Client: A phenylalanine on one of the target's helices stands out at this site, its ring meeting several side chains of my 67-residue minibinder. The target is dephospho-CoA kinase from Thermodesulfobacteriota.

Target sequence: MLNVGLTGGIASGKSTVAAMFQNKGAYVIDLDELAHFVEEPDRPAWKAIVEHFGPDILNEDRTINRVELGSIVFKDHERLSLLNSIVHPAVVEEWSQRIEDIYKIDPCAIVISDVPLLIEAGMRHMVDVVILVHVSSREQIQRLMNRNKCSWEEAACRLESQMPIDAKIPYADIVIENRDSQEVTRRIVDDVWEDLIQRERKHRLNS

Starting binder: MRKFSPEHLLYLERLKRIEEYYKKKGDLDIYEFLKEGFEKLKDDEEKFRAFYNDVIFIRYLLMGEDD

A model of the two together, with the target as the first chain:
Amino acid sequence: MLNVGLTGGIASGKSTVAAMFQNKGAYVIDLDELAHFVEEPDRPAWKAIVEHFGPDILNEDRTINRVELGSIVFKDHERLSLLNSIVHPAVVEEWSQRIEDIYKIDPCAIVISDVPLLIEAGMRHMVDVVILVHVSSREQIQRLMNRNKCSWEEAACRLESQMPIDAKIPYADIVIENRDSQEVTRRIVDDVWEDLIQRERKHRLNS
Amino acid sequence: MRKFSPEHLLYLERLKRIEEYYKKKGDLDIYEFLKEGFEKLKDDEEKFRAFYNDVIFIRYLLMGEDD
Repeated sequence: MLNVGLTGGIASGKSTVAAMFQNKGAYVIDLDELAHFVEEPDRPAWKAIVEHFGPDILNEDRTINRVELGSIVFKDHERLSLLNSIVHPAVVEEWSQRIEDIYKIDPCAIVISDVPLLIEAGMRHMVDVVILVHVSSREQIQRLMNRNKCSWEEAACRLESQMPIDAKIPYADIVIENRDSQEVTRRIVDDVWEDLIQRERKHRLNS
Repeated sequence: MRKFSPEHLLYLERLKRIEEYYKKKGDLDIYEFLKEGFEKLKDDEEKFRAFYNDVIFIRYLLMGEDD
């Protein structure tokens, strides 16, 4: 089995690349989905959050009101740290469980763990291979302006709040350039997939 | 005389960028929170890294930063 961390930057097209790997036969674990899953009503992290913050942070359907919870924790350092101490371990535990479950059904699996903040959150040690989906920062801005119908200044400001995508390149084992053409990207993904198959074989035989 | 690691200098810069984002966005409560955290913790690399990671992860979790 090979656990591949897939990361990128805002508007880099990481989800498109993940779908291409899934079509090749990869198992995809989306950490955004894991974060929502661990916070579902009556799960351990949800119970701990409600216990500490009270039921007023819930929507009518008992899901967490993320805007309300955000407004509380981003005013109180102890509450910010507390929330993270509940959620981060829950996400990591669920991620590890999903990996184990895949291994039980396919010991030769290639897993694409889709982790937007893999590098920023210091989670690289949890994966075997790091793939960065890369576009230039100029392309990120253009894509944001088109998607969000916002000004250049608004898009640039949003990128400035994140680690520059070029600064992520040294942390990656493989860089996938996701320029304008999906056809070109798909051909790159095909070549990378063959490389991942060889890396999985070596990883499994060396364990 | 203690010098900060290159990594710490990057984390300081990144938190300032996030701080300015919220200031420009007009969310002054979050801006003041980040500014106070920066000033309190900027000289302690370990505590600043922990604060930065809390901000990054919870901001991602709650605010839905996408690809």

Consultant: That is the target's Phe74. All structures here, and all verdicts on whether binding rises, falls or holds, are computed rather than measured. Replacements are in the binder, and the partners they touch belong to the target.

Client: What does p.Met63Phe + p.Asp67Gln do?

Consultant: Predicted binding is stronger, making this the running best. Phe63, in helix 3, rests against Phe74 as methionine did, perhaps benefiting from ring-to-ring contact. At the tail, Gln67 gives up aspartate's hydrogen bonds to Ala11 and Ser15 and only grazes Arg158. Neither replacement can be credited alone.

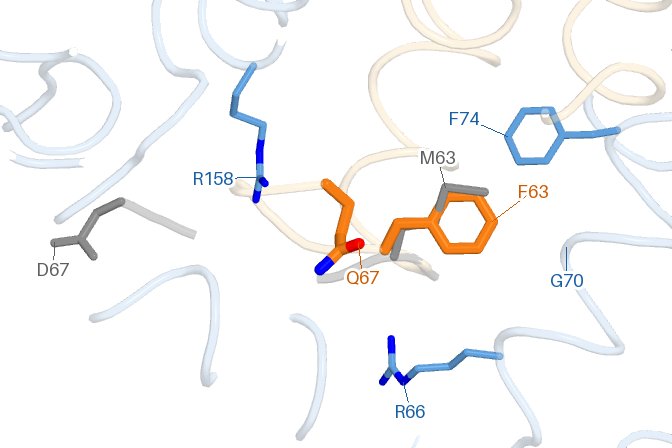
p.Met63Phe + p.Asp67Gln near target Phe74 and Arg158, with old side chains gray, new ones orange and target residues blue. Only one of the repeated predictions is pictured each time, with dashes for its possible hydrogen bonds; the text follows the consensus of the predictions, so the two can differ.

Client: And p.Arg14Lys + p.Leu62Ile?

Consultant: Predicted binding is weaker. In helix 1, Arg14 hydrogen-bonds to the Ser161 backbone and lies against Gln162 and Met163; the shorter lysine just brushes Met163. Ile62 trades leucine's packing on Arg66 and Leu69 for Val87 and a backbone hydrogen bond to Arg66.

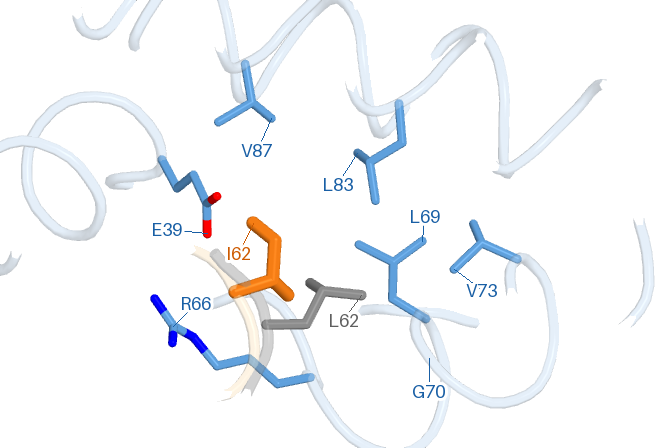
p.Leu62Ile beside target Arg66, Leu69 and Val87.

Client: What about p.Arg14Lys + p.Phe57Tyr?

Consultant: Again, weaker predicted binding. The lysine loses the same contacts. In helix 3, Phe57 covers Asn84, Val87, His88 and Val91; tyrosine hydrogen-bonds to His88 but leaves both valines. Its hydroxyl may suit this partly greasy patch poorly.

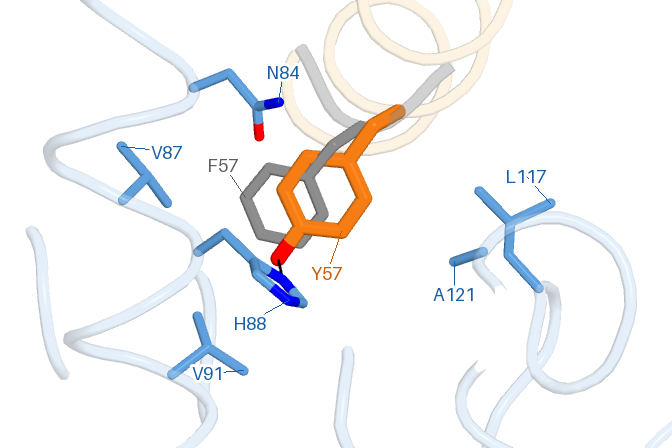
p.Phe57Tyr beside target Asn84, Val87, His88 and Val91.

Client: How does p.Phe33His + p.Leu41Met fare?

Consultant: Predicted binding is far weaker. Phe33, in helix 2, spans Phe74, Lys75, Asp76, His77 and Leu80, while the smaller, polar histidine keeps only Lys75. Position 41 has no lasting target contact either way, so the lost ring packing is the likelier cause.

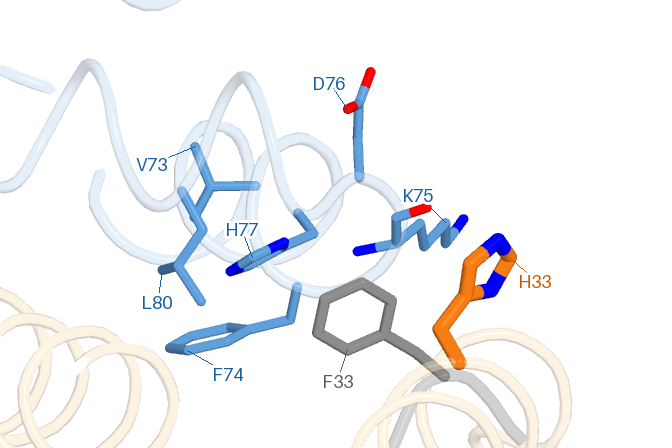
p.Phe33His against target Phe74, Lys75, His77 and Leu80.

Client: Take p.Asn53Tyr + p.Asp54Tyr.

Consultant: That variant is predicted to bind much more weakly. Tyr53 reaches Glu120, Ala121 and Gly122, where asparagine only skimmed Asn84. Tyr54 adds Ser81, but hydrogen-bonds to Asn84 through its backbone instead of aspartate's side chain. The added contacts don't explain the drop; the bulky rings may fit awkwardly.

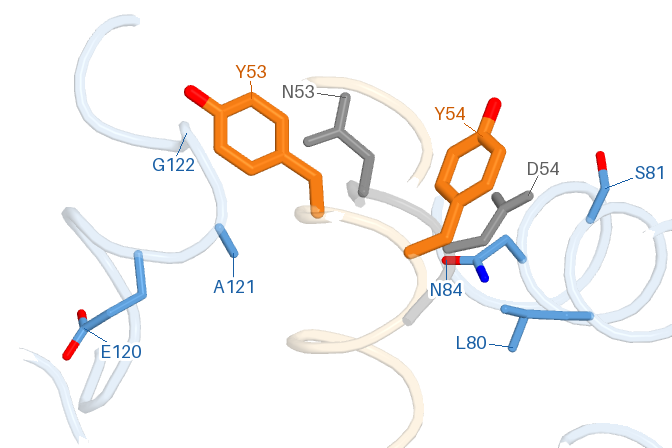
p.Asn53Tyr + p.Asp54Tyr near target Leu80, Asn84 and Glu120.

Client: What comes of p.Lys24Ala + p.Phe57Leu?

Consultant: Weaker predicted binding. Alanine, in helix 1, hardly reaches Cys157, which lysine lay against. Leu57 keeps Asn84 and His88 and finds Ala121, but leaves Val87 and Val91. Either loss could matter.

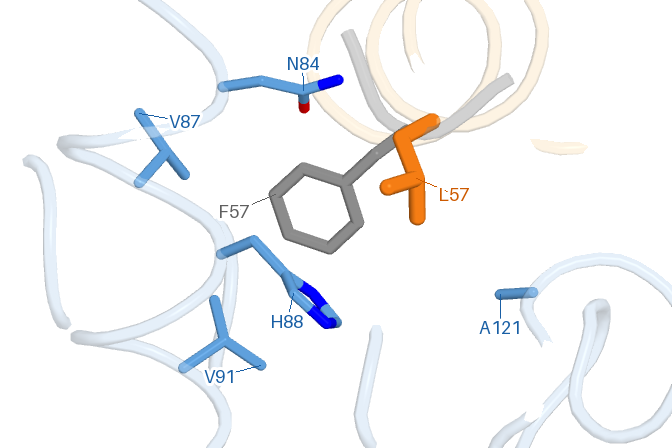
p.Phe57Leu among target Asn84, His88, Val91 and Ala121.

Client: And p.Lys24Arg + p.Leu61Phe?

Consultant: Predicted binding is stronger, and both replacements join the running best. Arg24 retains Cys157, and Phe61, in helix 3, retains leucine's partners Ala35, Glu39 and Val87. The binder's Arg59 also regains hydrogen bonds to Ser161. Larger side chains may fill the space better, though their unchanged partners offer little explanation.

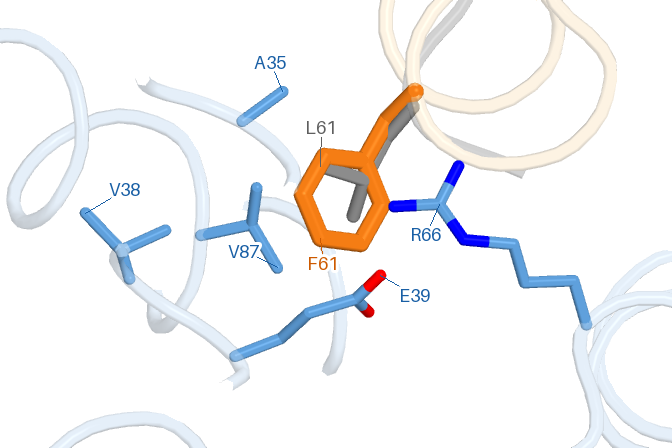
p.Leu61Phe beside target Ala35, Glu39 and Val87.

Client: How about p.Ile18Val + p.Leu62Ile?

Consultant: This pair has weaker predicted binding. Val18 settles against Ser161, which isoleucine scarcely met. Ile62 again shifts from Leu69 toward Val87. That repetition suggests branching near the backbone suits position 62 poorly, though it is never tested alone.

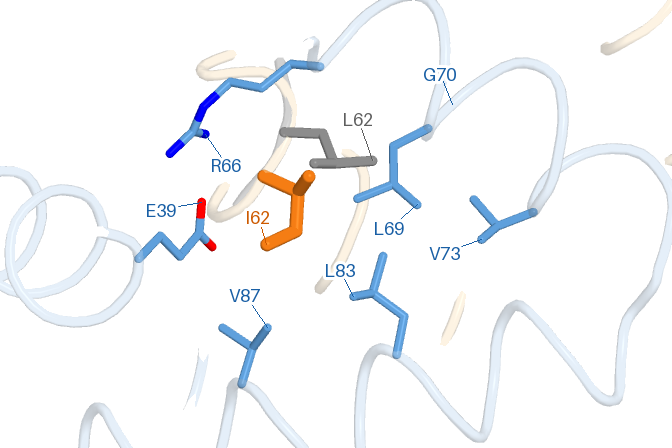
p.Leu62Ile near target Arg66, Leu69 and Val87.

Client: What happens with p.Arg14Tyr + p.Ile56Val + p.Glu65Tyr?

Consultant: Predicted binding comes out stronger, and this becomes the running best. Tyr14 adds Glu120 and Gln162 to arginine's Met163 contact, and Val56 adds Ala121 to Glu120. In the tail, Glu65 offered backbone hydrogen bonds to Arg158 and Gln162; Tyr65 lies on Pro116 and Leu117 and hydrogen-bonds to Gln162. Tyrosine plausibly suits such mixed greasy and polar surfaces. The binder's Glu7 also gains a salt bridge to Arg124.

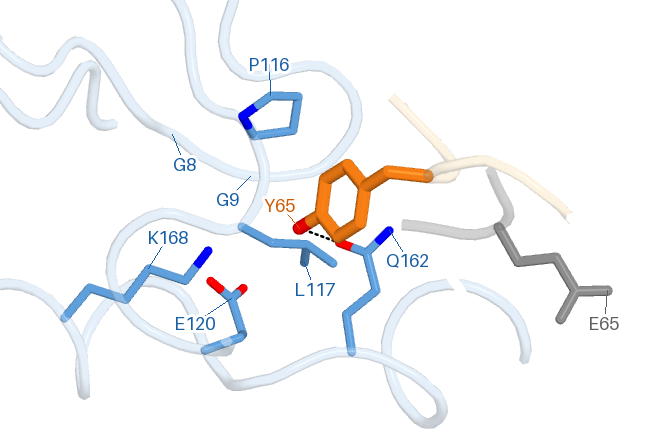
p.Glu65Tyr beside target Pro116, Leu117 and Gln162.

Client: And p.Leu10Val + p.Arg17Ser + p.Ile58Ser?

Consultant: The prediction is weaker binding. Val10 loses Tyr171, and Ser17 loses arginine's hydrogen bonds to the Glu160 and Gln162 backbones. Ile58 nestles among Phe74, Leu80, Leu83, Asn84 and Val87, a largely hydrophobic pocket that the small, polar serine probably leaves underfilled.

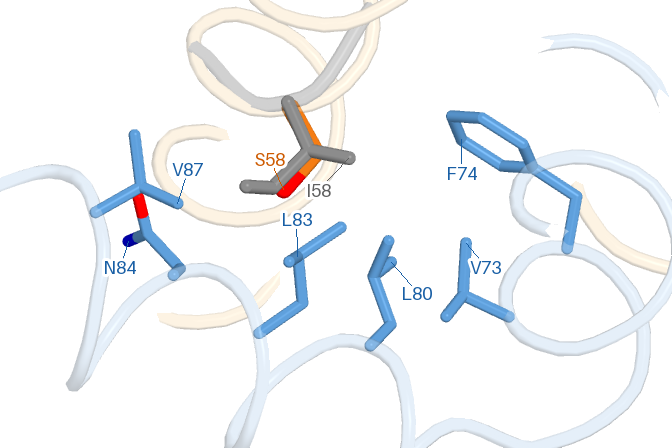
p.Ile58Ser facing target Phe74, Leu80, Leu83 and Val87.

Client: What of p.Tyr52Trp + p.Phe57Tyr + p.Gln67Leu?

Consultant: Far weaker binding is predicted. Trp52 keeps a hydrogen bond to the Glu120 backbone but loses tyrosine's packing there. Tyr57 again leaves both valines. In the running best, Gln67 now hydrogen-bonds to the target's Lys14 and Asp32, which leucine's side chain cannot do.

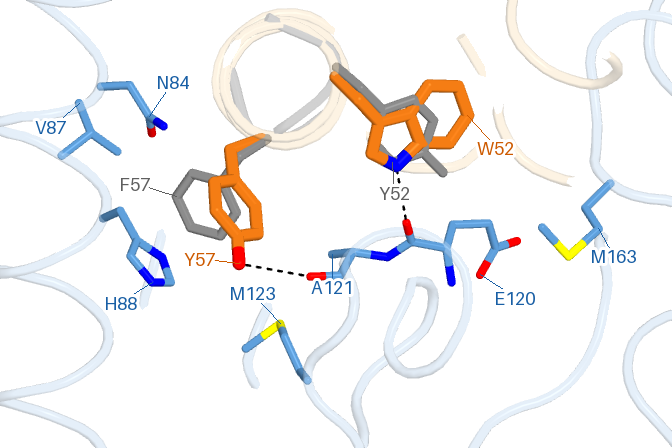
p.Tyr52Trp + p.Phe57Tyr near target His88, Glu120 and Met123.

Client: Consider p.Asp29Gln + p.Phe57Met.

Consultant: Predicted binding is about the same, so the running best stands. Gln29 exchanges aspartate's salt bridge with Lys75 for a hydrogen bond to the Ser71 backbone. Met57 keeps Asn84, His88 and Val91 but loses Val87 and Met123. A flexible, nonpolar chain seems an adequate substitute for the ring.

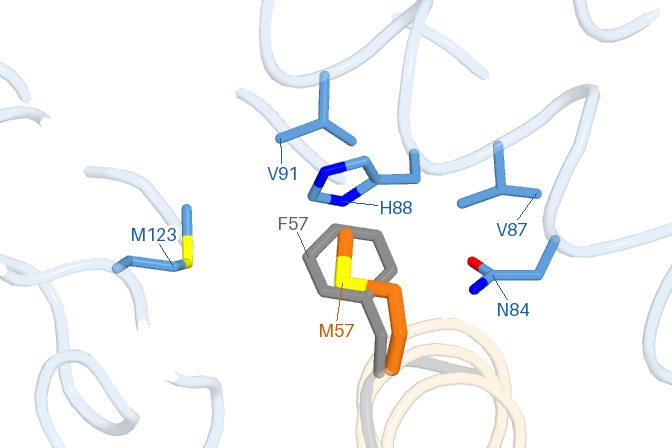
p.Phe57Met beside target Asn84, His88 and Val91.

Client: And p.Ile58Tyr + p.Gln67Asp?

Consultant: Much weaker predicted binding. Tyr58 extends to the Arg66 and Gly70 backbones, leaving Asn84 and Val87, while the binder's Phe57 slips off both valines. The ring may be too large for the pocket. Asp67 also forfeits glutamine's hydrogen bonds.

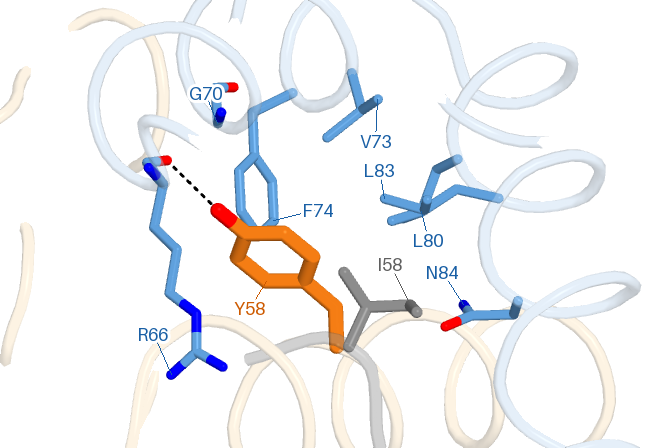
p.Ile58Tyr among target Arg66, Gly70, Phe74 and Leu83.

Client: What does p.Tyr21Asn + p.Phe33Ile + p.Tyr60Arg give?

Consultant: Predicted binding is far weaker, with no reliable placement of the binder, so the new contacts are unknown. Previously, Tyr21 touched Ser161, Phe33 covered the stretch from Phe74 to Leu80, and Tyr60 hydrogen-bonded to Asp32 and leaned on Leu117. Removing these rings together may strip too much support.

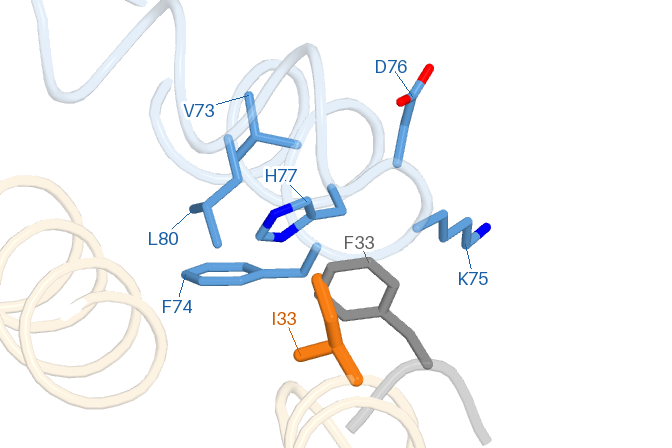
p.Phe33Ile with target Phe74, Lys75, His77 and Leu80.

Client: How does p.Tyr14His + p.Phe57Met + p.Ile58Val compare?

Consultant: Predicted binding is essentially unchanged, and nothing carries forward. His14 loses Glu120 but hydrogen-bonds to the Ser161 and Met163 backbones. Val58 keeps isoleucine's partners except Val87. Met57 sits on His88, Ala121 and Met123, away from both valines, so losing those cannot by itself explain the earlier drops.

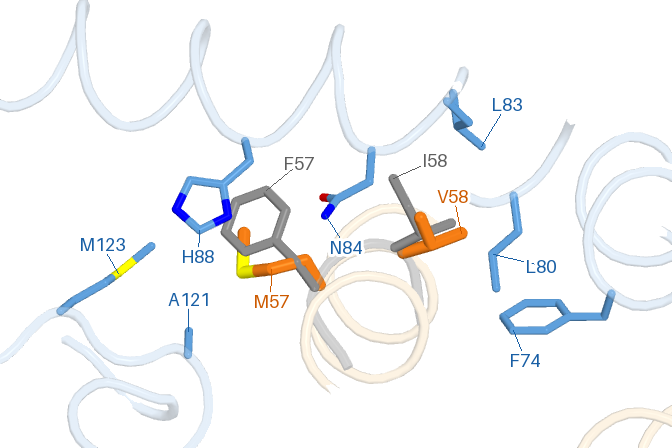
p.Phe57Met + p.Ile58Val near target Phe74, Leu83, His88 and Met123.

Client: And p.Phe61Tyr + p.Leu62Glu?

Consultant: Here predicted binding is weaker. Tyr61 leaves Glu39 for His88 and Val91. Glu62 forms a salt bridge with Arg66, but loses Leu69 and approaches the like-charged Glu39. Repulsion and lost hydrophobic packing may outweigh the bridge.

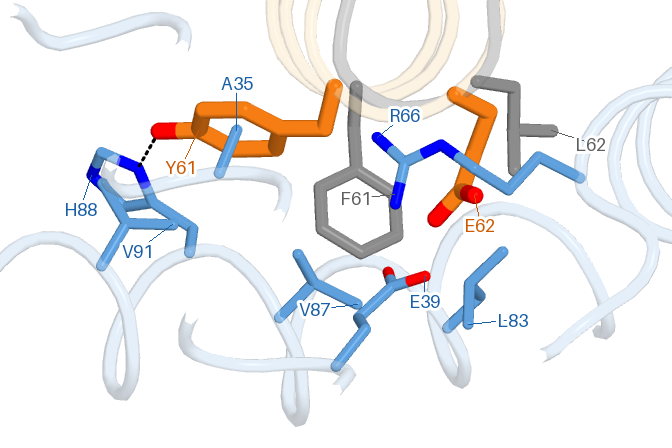
p.Phe61Tyr + p.Leu62Glu near target Glu39, Arg66 and His88.

Client: What about p.Leu10His + p.Tyr11Arg + p.Phe61Leu?

Consultant: Predicted binding holds about level, leaving the running best in place. His10 swaps leucine's packing on Met163 and Tyr171 for a hydrogen bond to Tyr171. Arg11 makes no lasting contact, where tyrosine made only faint ones. Leu61 keeps phenylalanine's partners, suggesting that ring is optional.

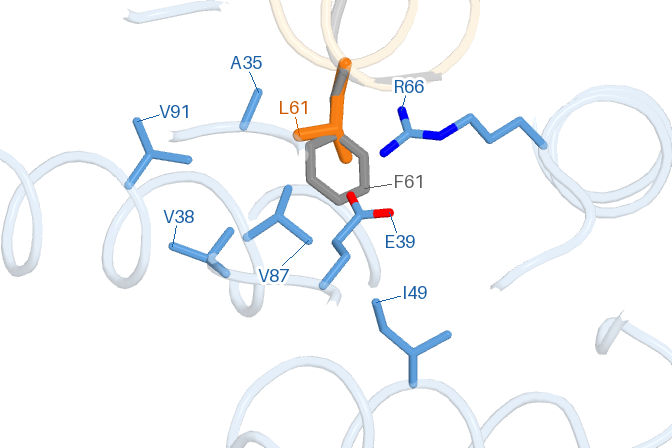
p.Phe61Leu beside target Ala35, Glu39 and Val87.

Client: Which design is best overall?

Consultant: The one carrying p.Arg14Tyr + p.Lys24Arg + p.Ile56Val + p.Leu61Phe + p.Met63Phe + p.Glu65Tyr + p.Asp67Gln. Its predicted binding is far stronger than the starting binder's, and its interface is modelled with confidence.

Final binder: MRKFSPEHLLYLEYLKRIEEYYKRKGDLDIYEFLKEGFEKLKDDEEKFRAFYNDVVFIRYFLFGYDQ

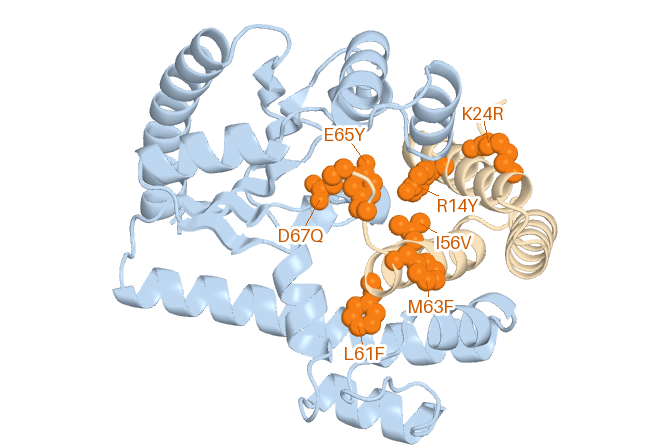
The whole final complex, with the target pale blue, the binder pale orange and side chains differing from the start as orange spheres.

Client: So what does this target want from a binder?

Consultant: The predictions favor hydrophobic cover around its Phe74 and Leu80: phenylalanine at binder positions 33 and 63, and isoleucine or valine at 58. Along helix 3, they favor phenylalanine or methionine at 57, phenylalanine or leucine at 61, and leucine at 62. Near the target's Leu117, Gln162 and Met163, they favor rings that can hydrogen-bond: tyrosine at 60 and 65, and tyrosine or histidine at 14. The best design also keeps polar links from its Arg17, Asp54 and Gln67.

They disfavor histidine or isoleucine at 33, tyrosine or leucine at 57, serine or tyrosine at 58, isoleucine or glutamate at 62, lysine at 14, and paired tyrosines at 53 and 54. Because replacements always come in groups, each preference remains an inference.